# Side-chain replacements in a nanobody against a Halomonas antitoxin

A site that mixes acidic side chains with exposed hydrophobic ones poses a double problem: a binder must cover the nonpolar surface without burying charges unpaired. Such a site was examined here on the helices and loops of a putative toxin-antitoxin system antitoxin component (TIGR02293 family) from Halomonas.

Target sequence, possibly a single domain: MSHNTHDRILAVVNLAADVFEDREVAISWMNRPNAALEGHTPSALCDTELGERQVRQVLHALEWGGVV

Starting nanobody (VHH): QVQLVESGGGVVQTGDSLMLSCTVSGHTGGTLTLGWFRQTPRKQREFVAAIRWRKPRTIYGNSVKGRFTVSRDNAKNMVYLRMNSLKPEDTAVYFCAVRDLALDGGNPLLPFDYWGQGTQVTVSS

Modelled complex:
């Protein structure tokens, strides 16, 4: 795991823990395939900045129900 | 199950302020987002504002940003919408709604789960 990927995963886990209000749920969510992410796991997408942005957008939609 | 009842609607004049209340009852131990929406006779339902039940995180619709404030009082099981500088365009039925992230299974496509019956706000010129 690259230095940049590790940092991205940690940042996204922290956001997910805020959204779910449970760090264990957030970690589990990060490691499950996700239909909103074309079946990728959120942690796998954090290899790139684009993938991290996609994961953050899904968390935003989860939190607010996609009200845009 | 969460149950929602709105109150505080009425007829006011342009420029007035009004506060709506939403009583939140039932199972409130979930991971909740509470939202306000409004419906006018000729337009689709519009998002107004939302707040997290346990944390003071909020988001606002563009048409009300800076004029409306959403807040909550967990001890009283209440969510509020304070509406300042009201305009005739704010005339609508206002609904309180809730989304429980625990019920979603992590699926962002699911809508708000439970809705109140609404309260009418009419702003006259």
């Amino acid at each position: 795991m690259s230095h940049n990927t590790h940092d991205r995963i940690l940042a996204v886990v922290n956001l997910a823990a805020d959204v779910f209000e449970d760090r264990e749920v957030a970690i589990s969510w990060m490691n499950r395939p996700n239909a909103a992410l074309e079946g990728h796991t959120p942690s796998a997408l954090c290899d790139t900045e684009l993938g991290e942005r996609q994961v953050r957008q899904v968390l935003h939609a989860l939190e607010w129900g996609g009200v845009v | 199950q969460v149950q929602l009842v709105e109150s505080g609607g009425g007829v006011v004049q342009t420029g007035d302020s009004l506060m709506l209340s939403c009583t939140v009852s039932g199972h409130t131990g979930g991971t909740l987002t509470l939202g306000w929406f409004r419906q006018t006779p000729r337009k689709q339902r519009e998002f107004v504002a939302a707040i997290r039940w346990r944390k003071p995180r909020t988001i606002y619709g563009n048409s009300v940003k800076g004029r409306f404030t959403v807040s909550r009082d967990n001890a009283k099981n209440m969510v509020y919408l304070r509406m300042n500088s009201l305009k005739p365009e704010d005339t609508a039925v206002y609904f309180c709604a809730v989304r429980d992230l625990a019920l979603d299974g992590g699926n962002p496509l699911l809508p708000f789960d439970y809705w109140g019956q609404g309260t009418q706000v009419t702003v006259s010129s």

None of these binders was made or assayed, and all structures and binding effects were computed. Numbering is sequential along each chain and follows no antibody scheme. All replacements were in the binder, and each variant was compared with the parent, the best design up to that point.

## 1. I51->P

I51->P likely made the nanobody a far looser binder than the parent. I51, in CDR2, had only grazed target W64, yet the variant had no reliable binding pose. That contact could not explain the loss; proline, which lacks an amide hydrogen, may have disturbed the supporting strand. I51 was kept.

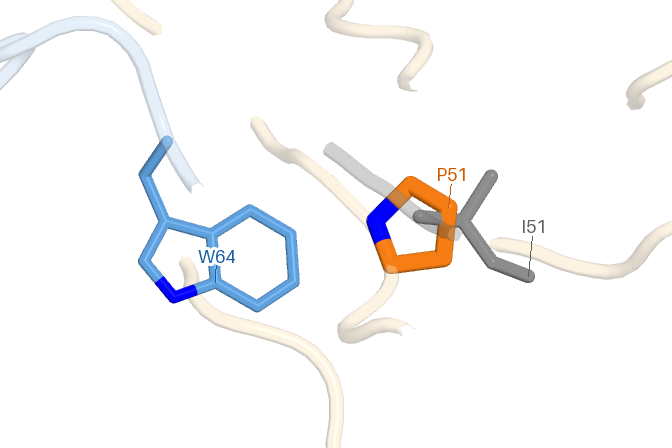
I51->P laid onto the parent's pose near target W64, with the old side chain gray, the new one orange and target residues blue. Here and below, any dashes link polar atoms that lie close in one sampled model; some don't hold up in repeat predictions, and the text doesn't count them.

## 2. P108->M

The binder bearing P108->M was predicted to engage the target about as tightly as the parent. The CDR3 proline had rested against target A36, V58, A61 and L62, whereas methionine found no lasting partner. Contacts shifted elsewhere, and gains such as binder R52 against target V19 may have offset the losses. The parent was retained.

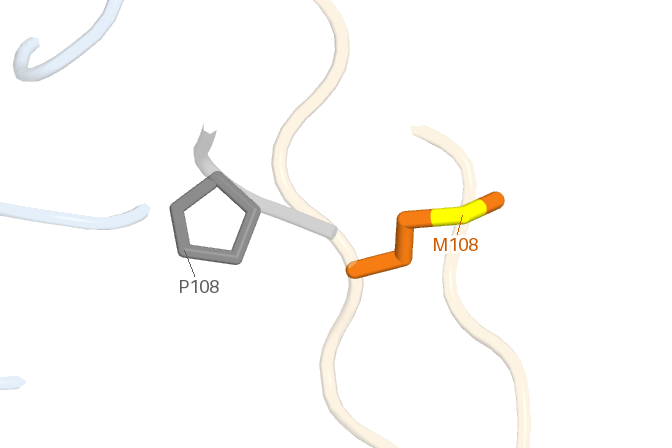
P108->M with the parent laid onto the new pose and no target residue close enough to be drawn.

## 3. F112->L

The computed effect of F112->L was to weaken binding greatly. F112, in CDR3, had only brushed target W64, G65 and V67. Leucine packed against the latter two, but binder R57 left target W64, and binder R99 exchanged its hydrogen bond to the target L62 backbone for one to G65. The aromatic ring may have kept neighboring residues in place. The variant was dropped.

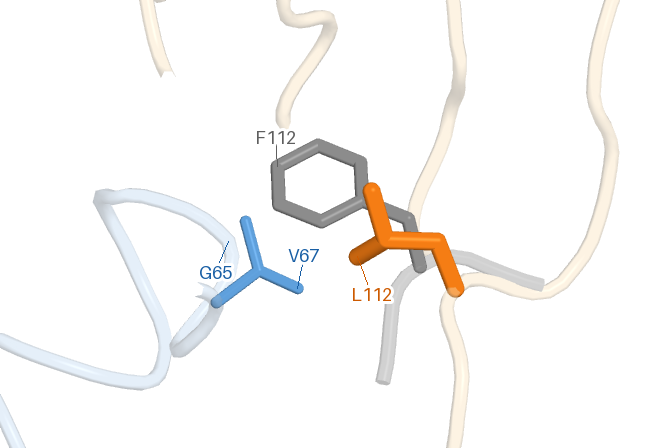
F112->L beside target G65 and V67, with the parent laid onto the new pose.

## 4. K55->R

With the parent as the baseline, K55->R left predicted affinity about level. Both side chains formed a salt bridge from CDR2 to target D18, suggesting that either cation suited this acid. K55 stayed.

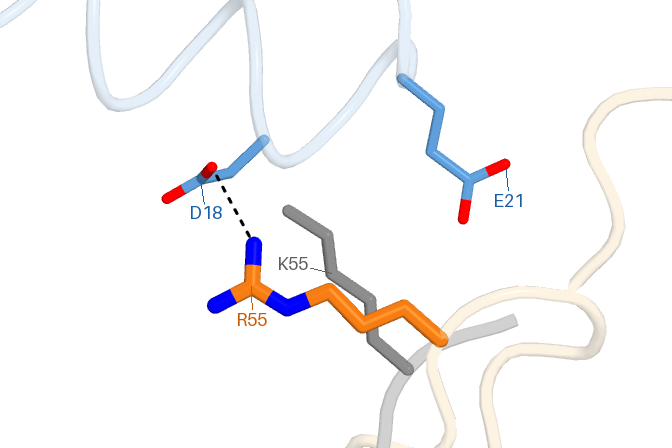
K55->R beside target D18 and E21.

## 5. T58->S and F112->Y

Together, T58->S and F112->Y likely made a tighter binder. Position 58, in CDR2, skimmed target W64 before and after. Y112 packed against that tryptophan and hydrogen-bonded to its backbone, where phenylalanine had made only glancing contact. Adding a hydroxyl while keeping the ring was a plausible cause, although neither replacement was isolated. This variant became the parent.

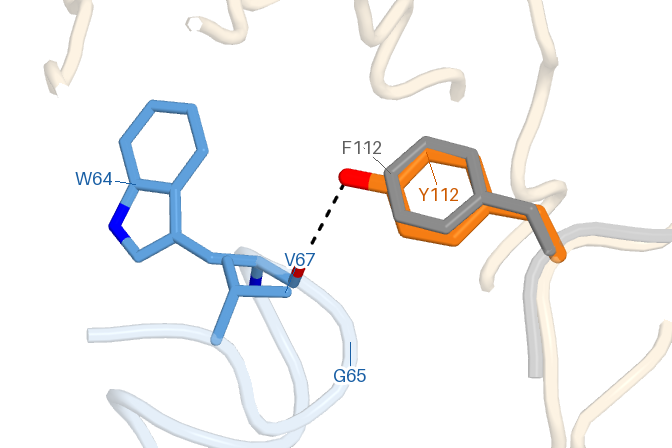
F112->Y beside target W64, G65 and V67.

## 6. S58->G and L101->Y

The binder bearing S58->G and L101->Y was expected to engage the target far less tightly. No dependable pose emerged. In CDR3, L101 had lain against target V19 and L62, where tyrosine may have been too bulky. S58 had hardly touched the target, but glycine could have loosened CDR2. These effects could not be separated, and neither replacement was kept.

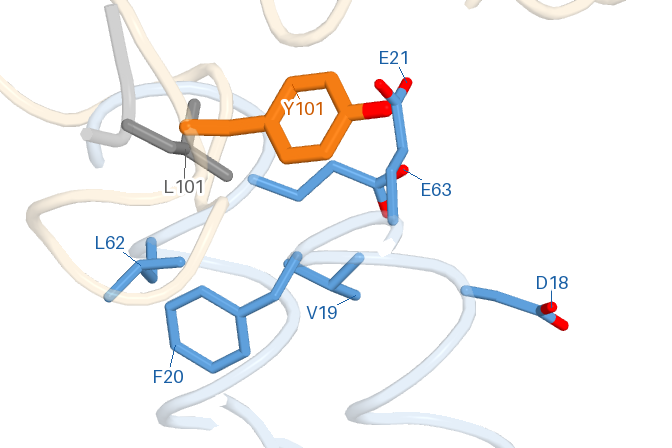
L101->Y laid onto the parent's pose among target D18, V19, F20, E21, L62 and E63.

## 7. L101->E

L101->E weakened predicted binding sharply. The model could not place the variant with confidence. A carboxylate was probably a poor substitute for leucine against nonpolar target V19 and L62, being costly to desolvate and close to target E21 and E63. L101 was retained.

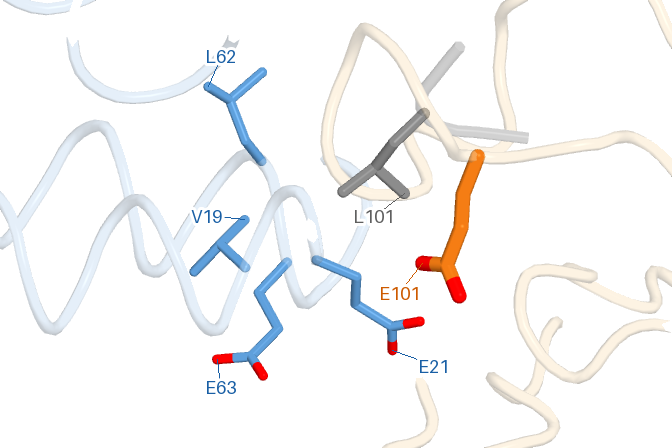
L101->E beside target V19, E21, L62 and E63.

## 8. T31->N

Relative to the parent, T31->N greatly lowered modelled affinity. T31, in CDR1, had packed against target F20 and E21, and the variant yielded no credible complex. The more polar amide of asparagine may have suited the phenyl ring less well than threonine's methyl group did. The parent stood.

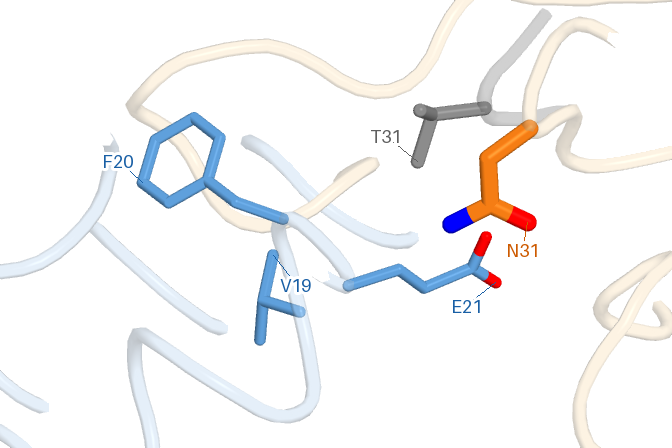
T31->N laid onto the parent's pose near target V19, F20 and E21.

## 9. R57->L and I59->L

R57->L with I59->L likely produced a much looser binder. In the parent's CDR2, R57 had formed a salt bridge with target E63 and leaned on W64, while I59 had covered target W64 and V68. The variant's pose was uncertain. Lost charge pairing, altered branching or both could have been responsible, and the pair was discarded.

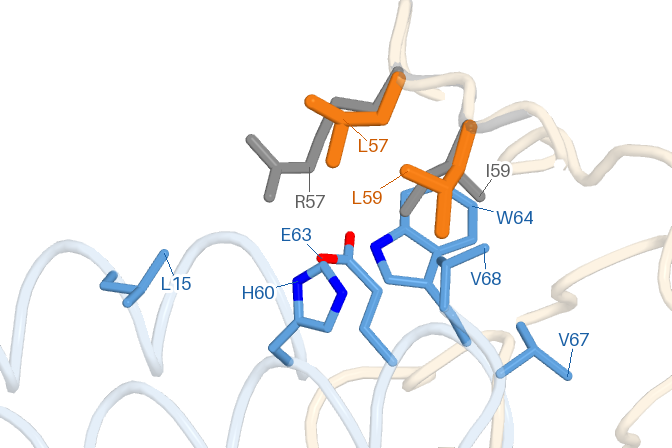
R57->L and I59->L laid onto the parent's pose near target L15, H60, E63, W64, V67 and V68.

## 10. A102->L

The binder bearing A102->L was predicted to hold the target more tightly. Alanine at this CDR3 position had made no persistent contact, whereas leucine reached target F20, probably covering more hydrophobic surface. Binder R57 also gained a salt bridge to target D18, and binder L101 and P108 gained packing against target E63 and V58, respectively. The replacement was carried forward.

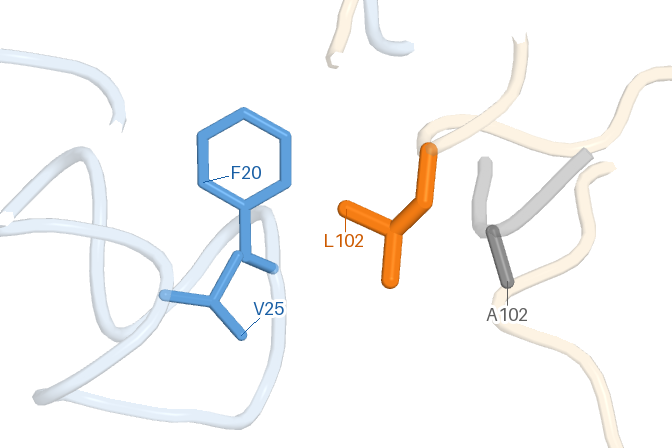
A102->L beside target F20 and V25.

## 11. G106->M and Y112->Q

The computed effect of G106->M with Y112->Q was much weaker binding. Glycine, in CDR3, had only skirted the target, while methionine met target E24 and V25. Glutamine lost tyrosine's packing and hydrogen bond at target W64. The pose shifted, and binder framework residues F37 and F47 left target V67. Added bulk, the missing ring or both may have displaced the binder. Neither replacement was adopted.

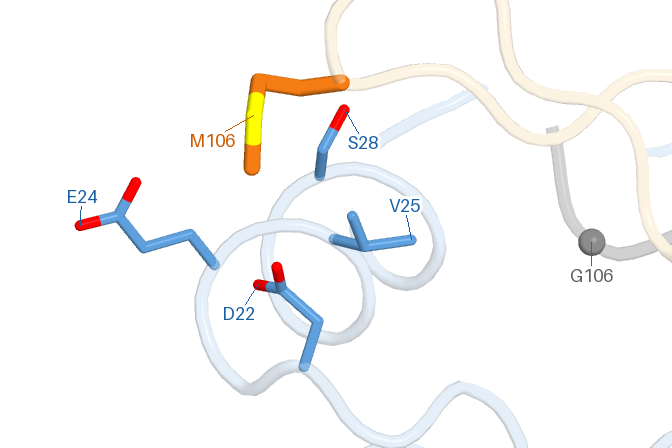
G106->M near target D22, E24, V25 and S28, with the parent laid onto the new pose.

## 12. I59->L and L101->Q

Against the parent baseline, I59->L with L101->Q lowered predicted affinity severely. No trustworthy pose remained. I59 had contacted target W64 and V68, and L101 target V19, L62 and E63. A polar amide at binder position 101 may have fitted poorly, consistent with the glutamate result, but I59->L was never examined alone and could have contributed. The parent was kept.

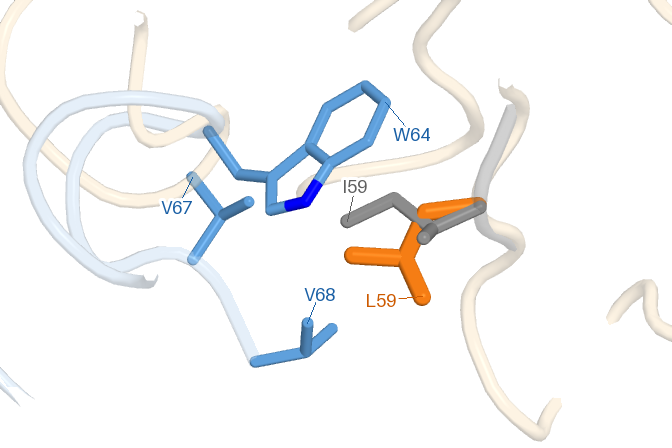
I59->L laid onto the parent's pose near target W64, V67 and V68.

## 13. R52->L

R52->L likely made the nanobody a far looser binder. This CDR2 arginine had formed salt bridges with target E21 and E63, hydrogen-bonded to the V19 backbone and lain against E63 and W64. Leucine could supply none of the polar interactions, which probably explained the lack of a well-defined complex. R52 stayed.

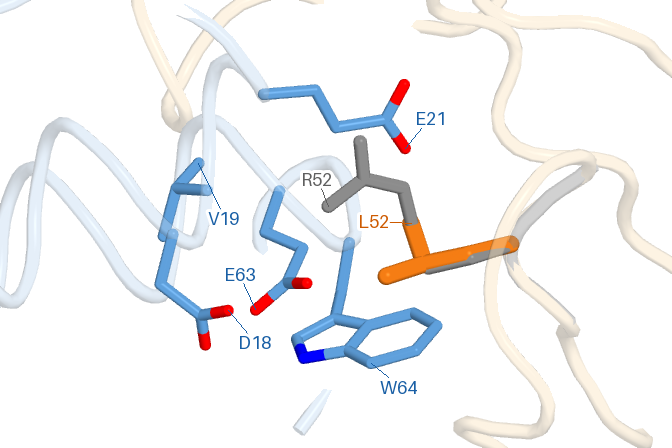
R52->L laid onto the parent's pose among target D18, V19, E21, E63 and W64.

## 14. G105->M

The binder bearing G105->M was modelled as engaging the target less tightly. The backbone of this CDR3 glycine had hydrogen-bonded to target R32; methionine instead packed against target V25, and binder R52 gained a hydrogen bond to the target D18 backbone. These gains apparently did not repay the loss of the original bond or of glycine's conformational freedom. The variant was set aside.

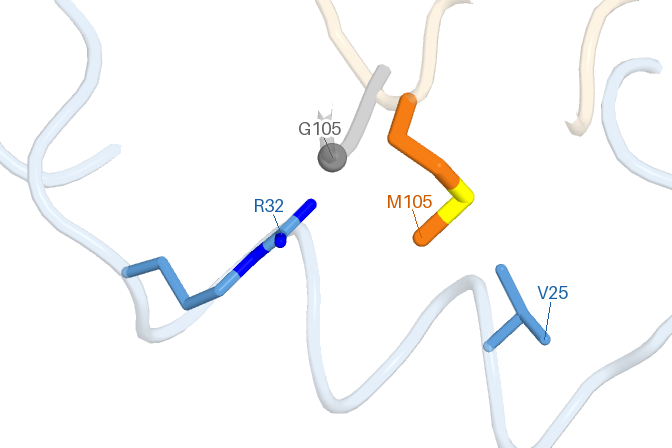
G105->M beside target V25 and R32.

## 15. I59->T and Y112->L

I59->T with Y112->L greatly weakened computed binding. Threonine kept contact with target W64 but lost V68. Leucine gave up tyrosine's hold on target W64 and merely brushed G66, while binder L101 traded target V19 for F20. The result agreed with a preference for an aromatic residue at binder position 112, although reduced packing at 59 could also have mattered. The parent was unchanged.

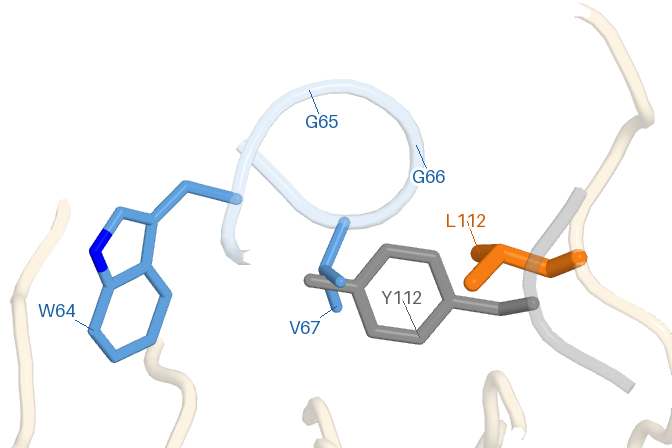
Y112->L beside target W64, G65, G66 and V67.

## 16. T31->P

With the parent as the baseline, T31->P raised predicted affinity. Proline preserved threonine's packing against target F20 and E21, and binder R54 gained packing against E21. A compact nonpolar ring may have suited this surface, unlike asparagine's amide, while also stiffening CDR1. The replacement was adopted.

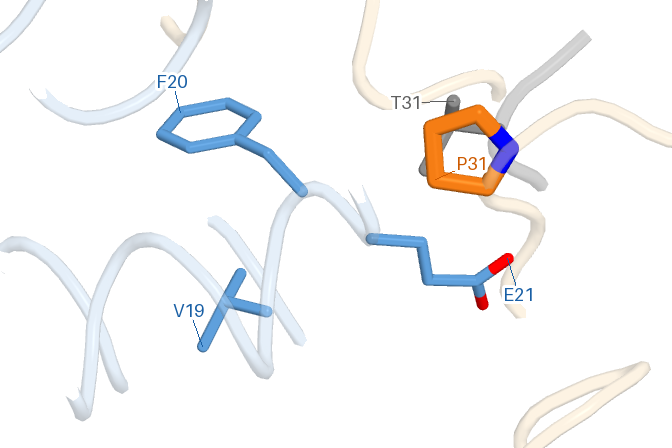
T31->P beside target V19, F20 and E21.

## Final design and preferences of the target

The best design combined T31->P, T58->S, A102->L and F112->Y and was predicted to bind far more tightly than the starting nanobody, with a confidently modelled interface.

Final sequence: QVQLVESGGGVVQTGDSLMLSCTVSGHTGGPLTLGWFRQTPRKQREFVAAIRWRKPRSIYGNSVKGRFTVSRDNAKNMVYLRMNSLKPEDTAVYFCAVRDLLLDGGNPLLPYDYWGQGTQVTVSS

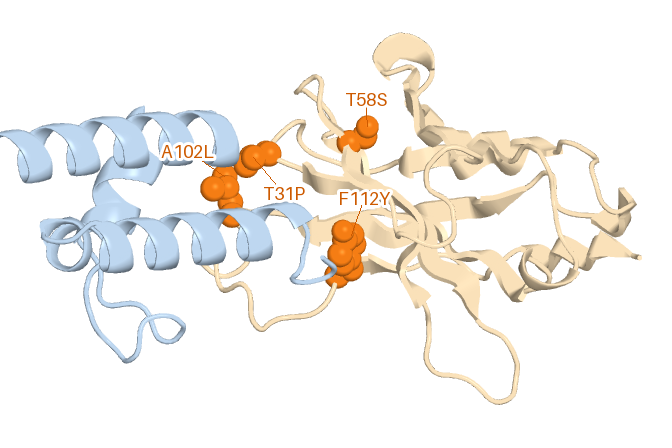
The whole final complex, with the target pale blue, the binder pale orange and side chains differing from the start as orange spheres.

The predictions favored a cationic CDR2, with binder R52, R54, K55 and R57 facing target D18, E21 and E63; arginine served about equally at 55. Target W64 was surrounded by binder T33, A50, R52, R57, I59 and Y112, and the preferred residue at 112 was an aromatic able to hydrogen-bond to the target backbone. Binder R99 bonded to the backbone of target L62, and framework F37 and F47 covered target V67.

Around target V19, F20 and L62, the predictions favored nonpolar binder residues: proline at 31 and leucine at 101 and 102, although the L102 contact was not evident in the final model. Binder position 108 tolerated methionine despite losing its packing.

The single replacements that the predictions advised against were proline at 51, asparagine at 31, leucine at 52 or 112, glutamate at 101 and methionine at 105. Changes at 57, 59 and 106 fared poorly only in pairs, so their individual costs remained unresolved. Overall, the models favored added packing that left the existing salt bridges and backbone hydrogen bonds intact.